User: The target is a thioredoxin family protein from Pirellulaceae.

Target sequence: MMTLDRELSGDRLSIVHFWATWNNVDKLMDVELHALRPDFYDVVNFLSMDTDDSDAWDFIQSCQVLNLPALGFFKGQSHLDTLIGLGERHVLAQAIRQWIKAAGGEPDDAREPPS

Starting minibinder: PSEEEIKRVIKEGRKELKEVVKELREKFAKKYGVSPDDPEVIEYMEELEEAGKGAIEISAYHPNINWQYLVRQGYNGFLEIYKERKRNQ

Backbone model:
């Protein structure tokens, strides 16, 4: 299992899929993320975290992962947003593009998530 | 949803909850080398089940709420507390 601290230490946007083996909807989210990865892999870190890992409990709580499936967005170790629920592929792609722009942006970028 | 559908969802959820709690009790006992019948284990699992019943009732009115996730996160929080106690002994 990848250590999340090491993976979140860069300056790139990271997307963390919070999942559990007993939650079948996470398999659908995996399909969506696999389909999206080729478009973004060179600018976005695609990561995952098993929410049944008790060692990650404090981290998961700090990211407000209130339901599964969920996607956490990070710049380095800074939590930007968490999207709850299975989204349509094009909605996920647009969220990724908007956060890529915001995370790489200049001082006029607000820390508020795109809406 | 009708009152009858809500009662059905709660009844089915409580049956699933018992299986989840049984799974978690055995998992905890195996992980820490204790009996699943240890009184402390039983007490923790009873508290978890009562919280799960509440989550199921809420989920019957709010289908986007995943009661099983909430129960399993409660278990993970409990594991962190238990692990800290053992480290400090």
């Amino acid at each position: 299992m990848m250590t999340l601290d090491r993976e979140l230490s860069g300056d790139r946007l990271s997307i963390v899929h919070f999942w559990a083996t007993w939650n079948n909807v996470d398999k659908l989210m995996d399909v969506e993320l696999h389909a999206l990865r080729p478009d973004f892999y060179d600018v976005v870190n695609f990561l995952s975290m098993d929410t049944d890992d008790s060692d990650a409990w404090d981290f998961i709580q700090s990211c407000q992962v209130l339901n599964l499936p969920a996607l956490g967005f990070f710049k380095g170790q800074s939590h930007l947003d968490t999207l709850i629920g299975l989204g349509e592929r094009h909605v996920l792609a647009q969220a990724i593009r908007q956060w890529i722009k915001a995370a790489g942006g200049e001082p006029d970028d607000a820390r508020e998530p795109p809406s | 949803p009708s009152e009858e559908e809500i009662k059905r969802v709660i009844k089915e959820g409580r049956k699933e909850l018992k299986e989840v709690v049984k799974e978690l009790r055995e998992k905890f006992a195996k992980k820490y080398g204790v009996s699943p019948d240890d009184p402390e284990v039983i007490e923790y699992m009873e508290e978890l089940e009562e919280a799960g019943k509440g989550a199921i009732e809420i989920s019957a009115y709010h289908p986007n709420i995943n009661w099983q996730y909430l129960v399993r996160q409660g278990y993970n929080g409990f594991l962190e507390i238990y692990k800290e106690r053992k480290r400090n002994q």

All structures and binding outcomes here are computed predictions, not measurements.

In the binder's third helix, Gln68 rests against target Trp22, and Leu79 against target Ser54. What's the likely effect of changing glutamine 68 to arginine and leucine 79 to phenylalanine?

Model: Likely a loss in binding, so the starting design remains the parent, the design each variant is built on. The variant has no reliable placement on the target, leaving no contacts to show which change hurts.

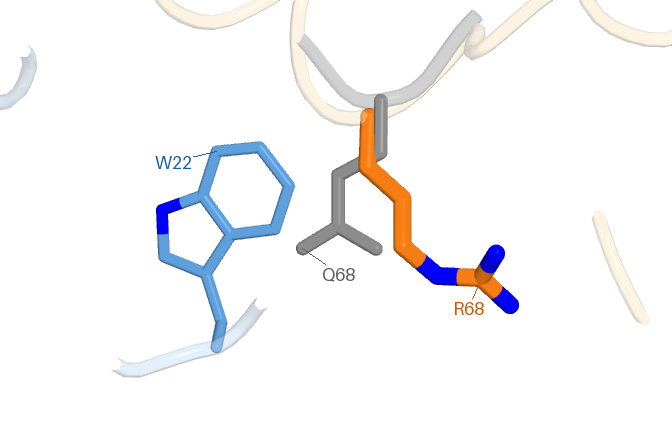
Glutamine 68 to arginine beside target Trp22, with the old side chain gray, the new one orange and the target blue. Here and below, any dashes link polar atoms that lie close in one sampled model; the text goes by what most predictions agree on, which may be fewer bonds.

User: Binder Gln73 hydrogen-bonds to the backbone of target Thr51 and, through its own backbone, to target Trp57, which binder Gly77 grazes. Assess whether changing glutamine 73 to methionine and glycine 77 to alanine is likely to gain or lose affinity.

Model: Likely to lose a great deal, and the binding arrangement becomes uncertain. Methionine cannot reproduce glutamine's side-chain hydrogen bond, which may contribute.

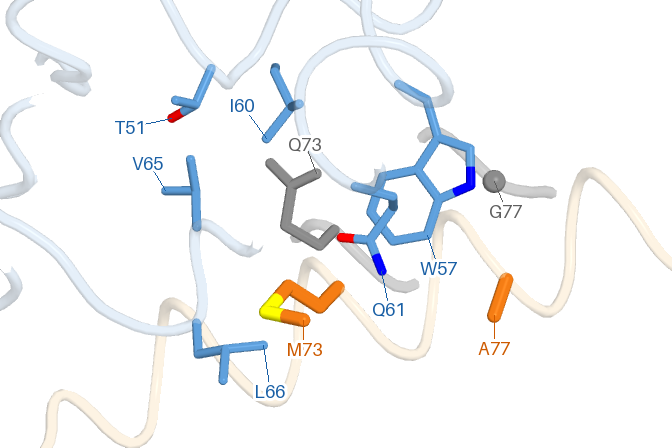
Glutamine 73 to methionine and glycine 77 to alanine, with target residues including Thr51 and Trp57.

User: Lys22, in the binder's first helix, has no lasting target contact. Claim: lysine 22 to glutamate, paired with glutamine 73 to methionine, improves predicted binding. Agree or disagree?

Model: Disagree; it is predicted to bind far worse, again without a dependable pose. Both losses share Met73, which casts suspicion on removing the glutamine, though that change never appears alone.

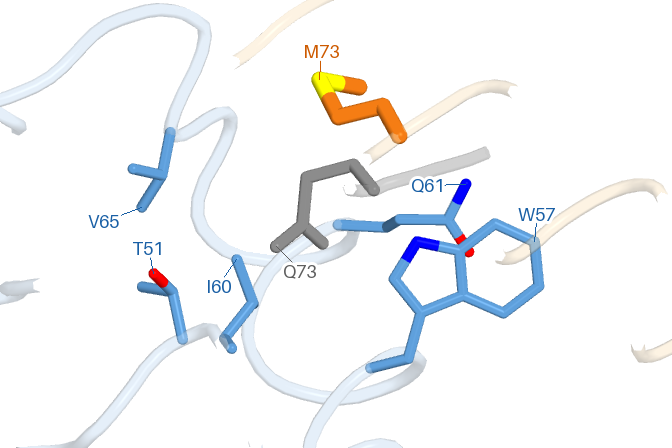
Glutamine 73 to methionine among target Thr51, Trp57, Ile60, Gln61 and Val65.

User: Binder Asn66, in the loop before the third helix, brushes target Trp22, Asn23, Asn67 and Leu68, while binder Gln68 meets that tryptophan. What's the likely effect of asparagine 66 to tyrosine with glutamine 68 to leucine?

Model: Likely a large loss in binding. No convincing complex emerges. A tyrosine ring may be too bulky where the binder's loop approaches the target, but the leucine could also contribute.

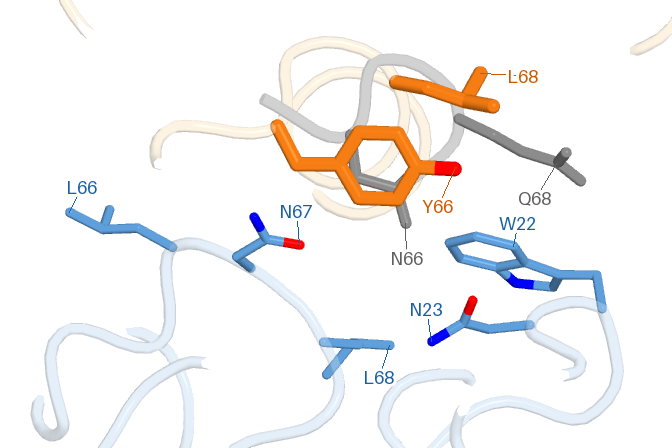
Asparagine 66 to tyrosine and glutamine 68 to leucine near target Trp22, Asn23, Leu66, Asn67 and Leu68.

User: Assess the likely affinity after asparagine 66 to glutamine and glutamine 73 to isoleucine, which alter those light loop contacts and the side chain bonded to target Thr51.

Model: Likely to lose affinity, with the pose unresolved. Isoleucine, like methionine, lacks the amide needed for that bond, although the longer loop side chain may matter too.

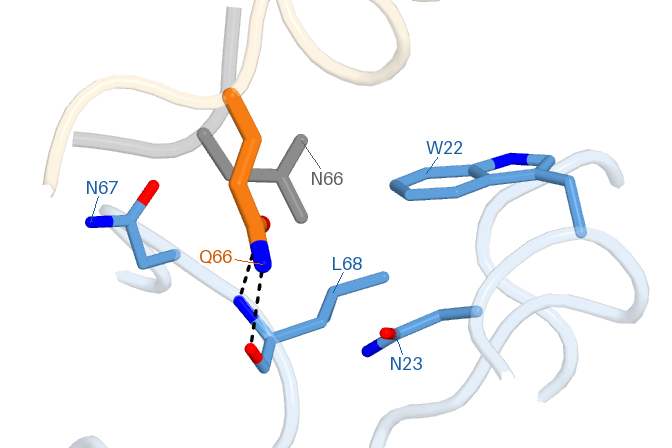
Asparagine 66 to glutamine near target Trp22, Asn23, Asn67 and Leu68.

User: Binder Gln68 lies against target Trp22, and binder Gly77 just reaches target Trp57. Claim: glutamine 68 to phenylalanine with glycine 77 to tyrosine gives a better predicted binder. Agree or disagree?

Model: Agree, it is predicted to bind better and becomes the parent. Each new ring lies against its tryptophan, plausibly burying more nonpolar surface, though neither earns separate credit. Binder Asn66 now makes a backbone-to-backbone hydrogen bond with target Leu66 and settles against target Asn67. Binder Arg72 gains a salt bridge to target Asp52, while binder Asn76 loses its contact with target Trp57.

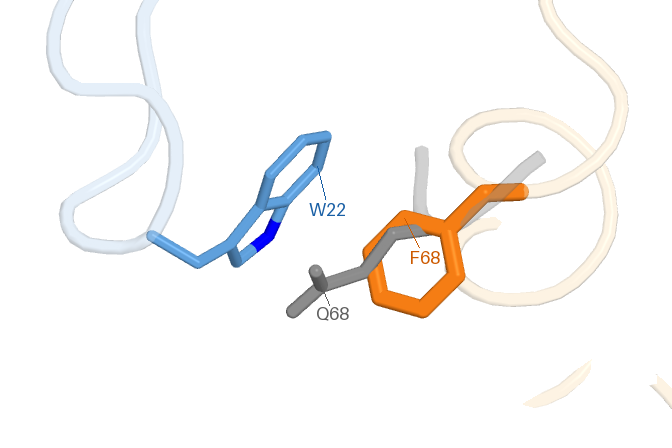
Glutamine 68 to phenylalanine beside target Trp22.

User: Besides bridging to target Asp52, binder Arg72 leans on target Trp22, and binder Tyr77 covers target Trp57. What's the likely effect of arginine 72 to histidine with tyrosine 77 to leucine?

Model: Likely a loss in binding. Both tryptophan contacts survive, but the short, mostly neutral histidine makes no salt bridge. That may outweigh new hydrogen bonds from binder Gln73 to target Gln61 and binder Glu80 to target Ser54.

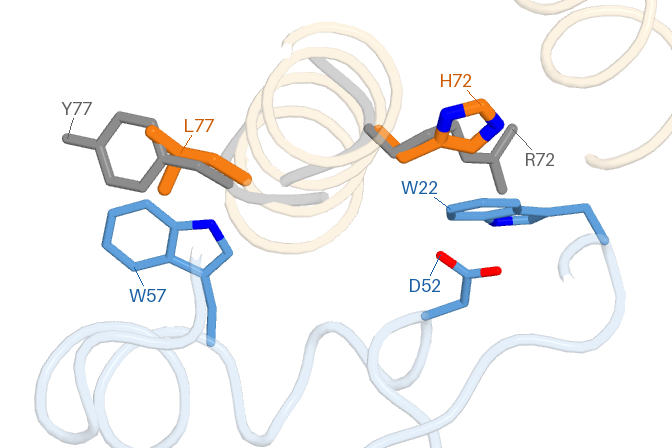
Arginine 72 to histidine and tyrosine 77 to leucine with target Trp22, Asp52 and Trp57.

User: The backbone of binder loop residue Asn64 bonds to target Asn67. Binder Tyr69 nestles among target Trp22, Thr51 and Val65 through Leu68, hydrogen-bonding to the Val65 backbone. Is asparagine 64 to threonine with tyrosine 69 to methionine likely to gain or lose affinity?

Model: Likely to lose heavily. The binder no longer docks convincingly, perhaps because a flexible methionine cannot fill the space as a broad ring does.

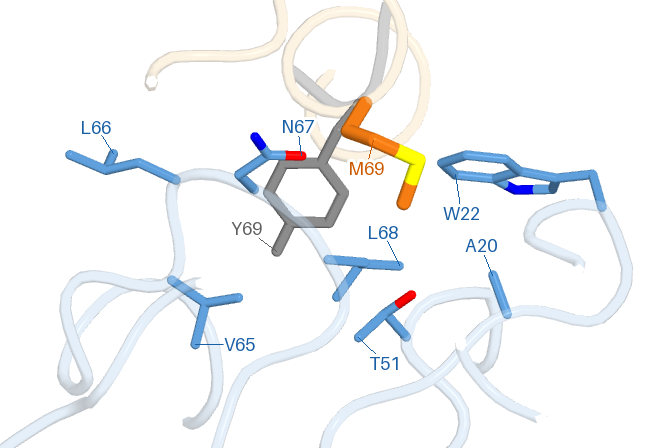
Tyrosine 69 to methionine, overlaid on the parent's pose, with target residues including Trp22, Thr51 and Val65.

User: Binder Leu79 now only skims target Ser54. Binder Glu80 touches that serine and sits near the similarly charged target Asp55. Claim: leucine 79 to threonine with glutamate 80 to arginine improves predicted binding. Agree or disagree?

Model: Agree, modelled binding improves, and both changes carry forward. Binder Thr79 still skims the serine, while Arg80 keeps contact with it and forms a salt bridge to target Asp58. Replacing repulsion with attraction at this acidic patch is the likeliest explanation.

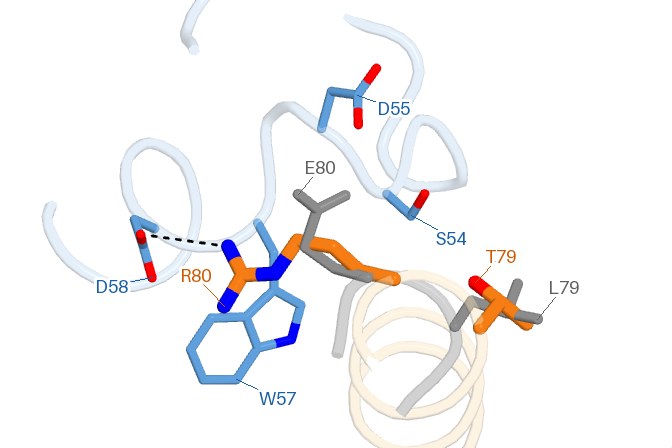
Glutamate 80 to arginine and leucine 79 to threonine with target Ser54, Asp55, Trp57 and Asp58.

User: Binder Phe68 lies on target Trp22, and binder Tyr69 occupies its pocket, bonded to target Val65. What's the likely effect of phenylalanine 68 to arginine with tyrosine 69 to phenylalanine?

Model: Likely a large loss in binding. Binder Arg68 scarcely reaches the tryptophan, and Phe69 stays in the pocket without the hydroxyl's bond. Binder Arg72 and Asn76 also lose their links to target Asp52. Poorer tryptophan coverage, the missing polar contacts or both could be responsible.

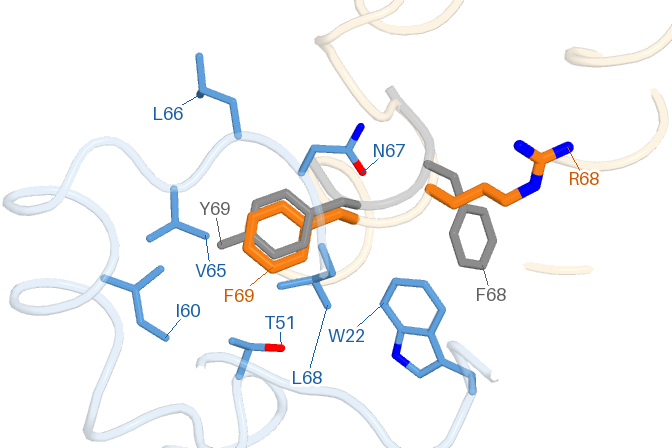
Tyrosine 69 to phenylalanine and phenylalanine 68 to arginine, with target residues including Trp22, Thr51 and Val65.

User: Binder loop residue Ile65 presses against target Leu66, as binder Phe68 does against target Trp22. Assess isoleucine 65 to threonine with phenylalanine 68 to leucine.

Model: Likely to lose much affinity. Binder Leu68 still meets the tryptophan, but Thr65 has no persistent target contact. The smaller, more polar threonine probably gives up useful hydrophobic packing, and leucine may be a poor substitute for a ring.

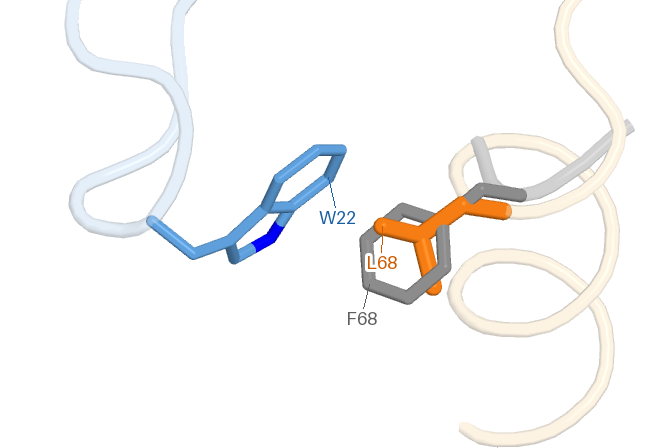
Phenylalanine 68 to leucine beside target Trp22.

User: Binder Tyr77 sits against target Trp57, and binder Thr79 grazes target Ser54. Claim: tyrosine 77 to alanine with threonine 79 to valine beats the parent in predicted binding. Agree or disagree?

Model: Disagree; it is predicted to be about equal, so the parent stays. Binder Ala77 still contacts the tryptophan, now joined by Arg80, and Val79 fits more closely against the serine. Either the ring is dispensable or these contacts compensate for it.

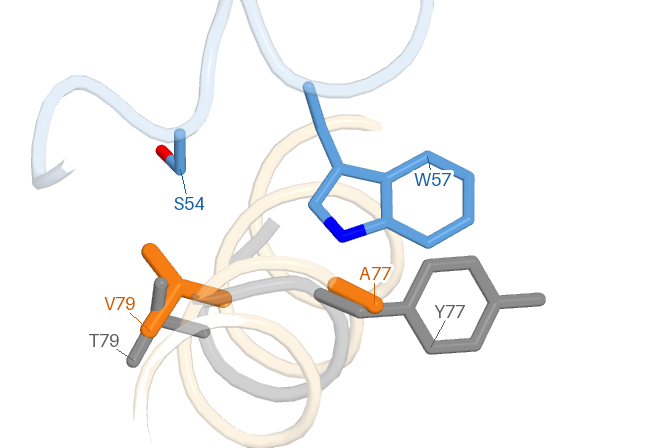
Tyrosine 77 to alanine and threonine 79 to valine with target Ser54 and Trp57.

User: Binder Lys83 hydrogen-bonds to target Ser54, farther along the helix from Tyr77 and its contact with target Trp57. What's the likely effect of tyrosine 77 to glutamate with lysine 83 to arginine?

Model: Likely a loss in binding, which the contacts do not explain. Binder Glu77 and Arg80 both meet the tryptophan, and Arg83 keeps the hydrogen bond while adding a salt bridge to target Asp55. Possibly a negative charge is costly against an aromatic surface near an acidic patch.

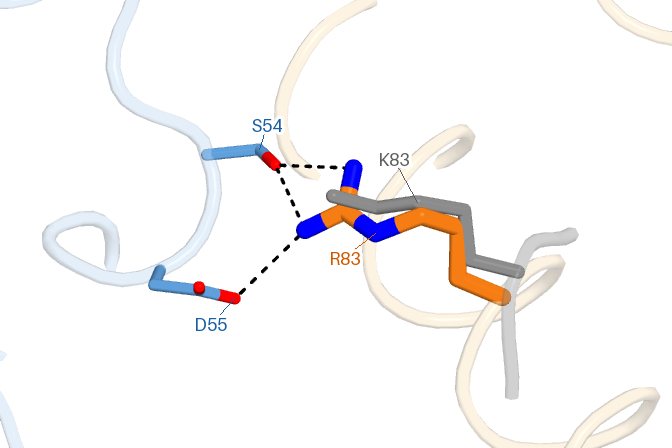
Lysine 83 to arginine with target Ser54 and Asp55.

User: Binder Tyr69 sits between target Trp22, Thr51 and the Val65 loop, and binder Leu70 lightly touches target Leu66. Assess tyrosine 69 to lysine with leucine 70 to glutamine.

Model: Affinity is likely to fall sharply, and no trustworthy pose remains. Lysine would put a charge into a largely nonpolar pocket while removing its ring, and losing the leucine might disturb the binder's own packing.

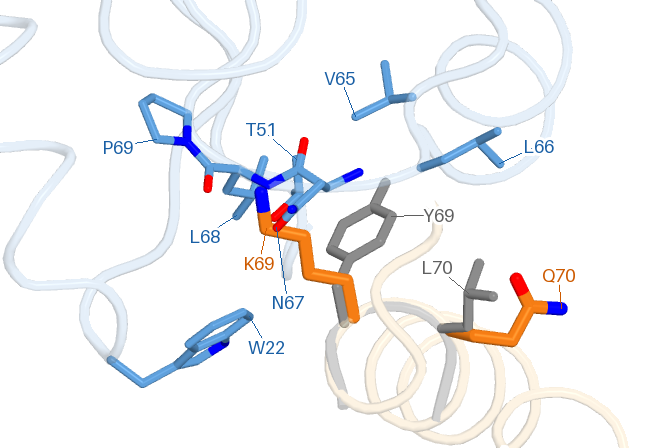
Tyrosine 69 to lysine and leucine 70 to glutamine, overlaid on the parent's pose, with target residues including Trp22, Thr51 and Leu66.

User: Binder Asn66 pairs with the backbone of target Leu66 and both touches and hydrogen-bonds to target Asn67. Binder Lys83 bonds to target Ser54. Claim: asparagine 66 to lysine with lysine 83 to tyrosine improves predicted binding. Agree or disagree?

Model: Disagree; it is expected to bind far worse, and its placement is uncertain. Every larger replacement so far at binder position 66 accompanies a loss, suggesting limited room, though removing a positive charge near the target's aspartates may also hurt.

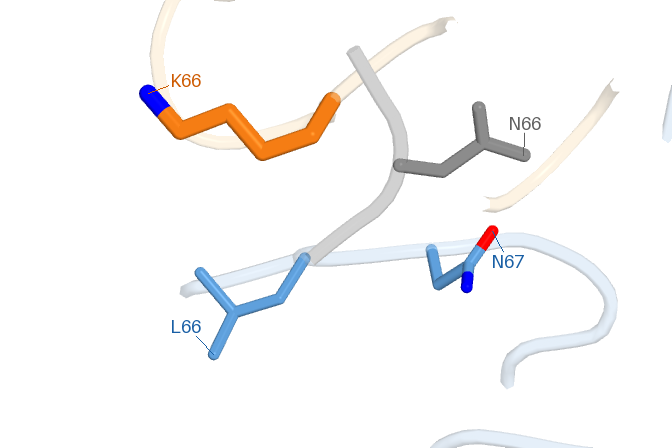
Asparagine 66 to lysine with target Leu66 and Asn67.

User: Binder Arg72 contacts target Trp22 and Asp52, while binder Thr79 brushes target Ser54. What's the likely effect of arginine 72 to lysine with threonine 79 to leucine?

Model: Likely no real change, and the parent is kept. Binder Lys72 preserves both the packing and the salt bridge, suggesting that either long, positive side chain serves. Binder Leu79 only brushes the serine, and Lys83 loses its hydrogen bond there.

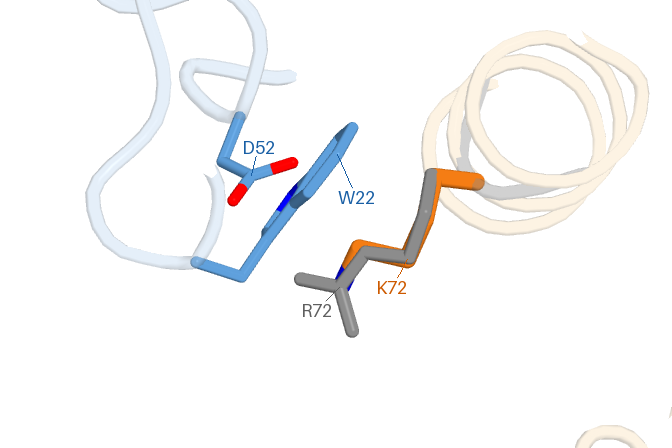
Arginine 72 to lysine with target Trp22 and Asp52.

User: Binder Asn64 has its backbone bond to target Asn67, and binder Arg72 those same tryptophan and aspartate partners. Assess asparagine 64 to glutamine with arginine 72 to tyrosine.

Model: Likely to lose affinity by a wide margin, with no well-defined complex. Tyrosine cannot make the salt bridge, which echoes the histidine result, but the loop change may share the blame.

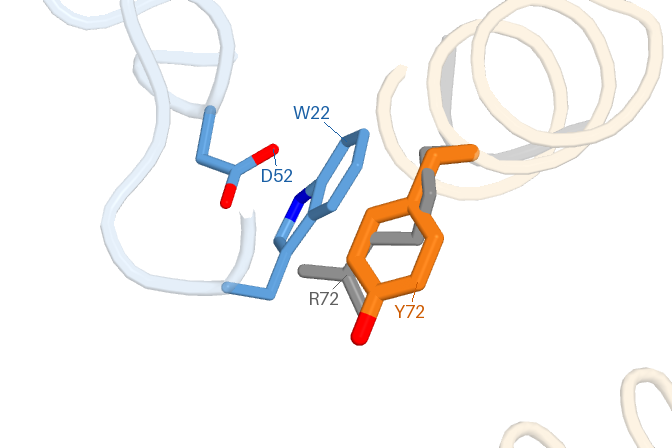
Arginine 72 to tyrosine with target Trp22 and Asp52.

User: Binder Asn64 and Asn66 hold target Asn67 and Leu66 through hydrogen bonds. Claim: asparagine 64 to aspartate with asparagine 66 to serine gives a better predicted binder. Agree or disagree?

Model: Agree, computed binding improves, and this becomes the parent. Both backbone bonds persist, and binder Ser66 still lies against target Asn67, though without hydrogen-bonding to it. No new contact explains the gain; these compact side chains may simply suit the loop's shape.

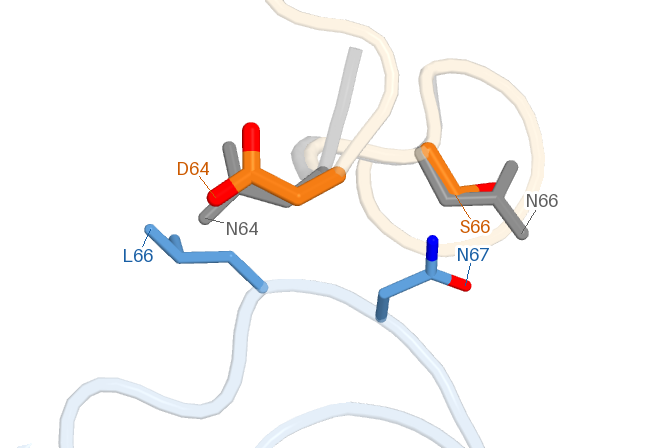
Asparagine 66 to serine and asparagine 64 to aspartate with target Leu66 and Asn67.

User: Binder Thr79 skims target Ser54, while binder Arg80 rests on that serine and bridges to target Asp58. What's the likely effect of threonine 79 to isoleucine with arginine 80 to lysine?

Model: Likely a gain in binding, and both changes are kept. Binder Ile79 now sits against the serine, while Lys80 leaves it but retains the salt bridge. The pair may share this surface better, though closer packing by valine at 79 brings no net gain in its own variant.

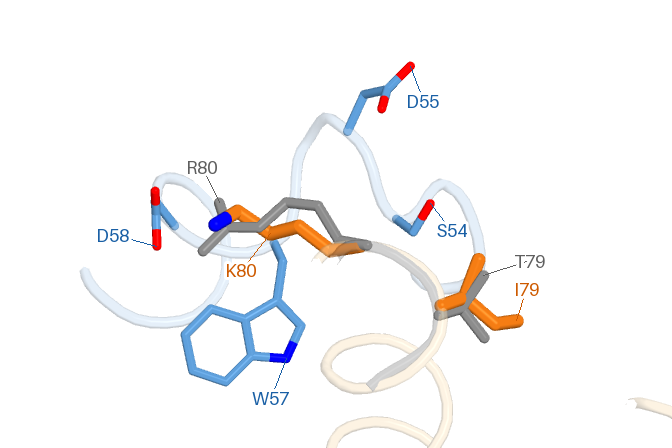
Arginine 80 to lysine and threonine 79 to isoleucine with target Ser54, Asp55, Trp57 and Asp58.

User: Which design comes out best, and what does this target want from a binder?

Model: This latest parent is best, with a confidently modelled interface and far better predicted binding than the start. It carries Asp64, Ser66, Phe68, Tyr77, Ile79 and Lys80 in place of the original residues.

Final sequence: PSEEEIKRVIKEGRKELKEVVKELREKFAKKYGVSPDDPEVIEYMEELEEAGKGAIEISAYHPDISWFYLVRQGYNYFIKIYKERKRNQ

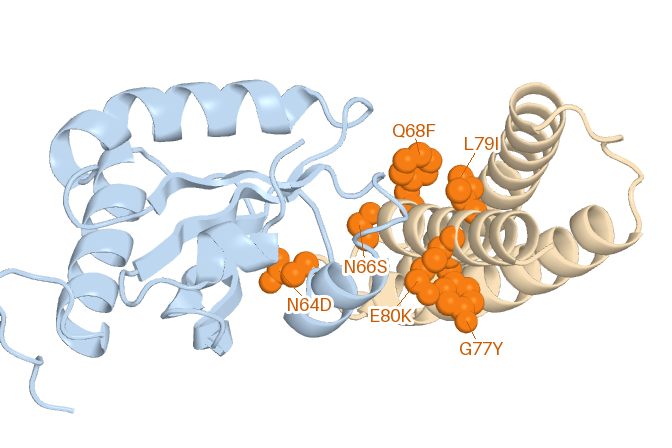
The whole final complex, with the target pale blue, the binder pale orange and side chains that differ from the start as orange spheres.

Because the changes come in pairs, preferences at single positions are inferences. The predictions favor an aromatic center, with binder Tyr69 among target Trp22, Thr51 and Val65 through Leu68, and binder Phe68 on target Trp22. Binder position 77, against target Trp57, appears to accept tyrosine or alanine.

In the binder's loop, they favor compact residues at 64 and 66, bonding through their backbones, with hydrophobic Ile65 against target Leu66. Along the helix, they favor keeping binder Gln73 beside target Trp57, and a long, positive side chain at 72 to reach target Asp52. Binder Asn76, never varied, adds hydrogen bonds to target Thr51 and Asp52. Farther on, binder position 79 is fairly tolerant, while positive residues at 80 and 83 complement target Asp58 and Asp55.

The predictions argue against replacing binder Tyr69 or Phe68, enlarging 64 or 66, making 65 polar or 73 nonpolar, removing the charge at 72, and placing acidic side chains at 77 or 80.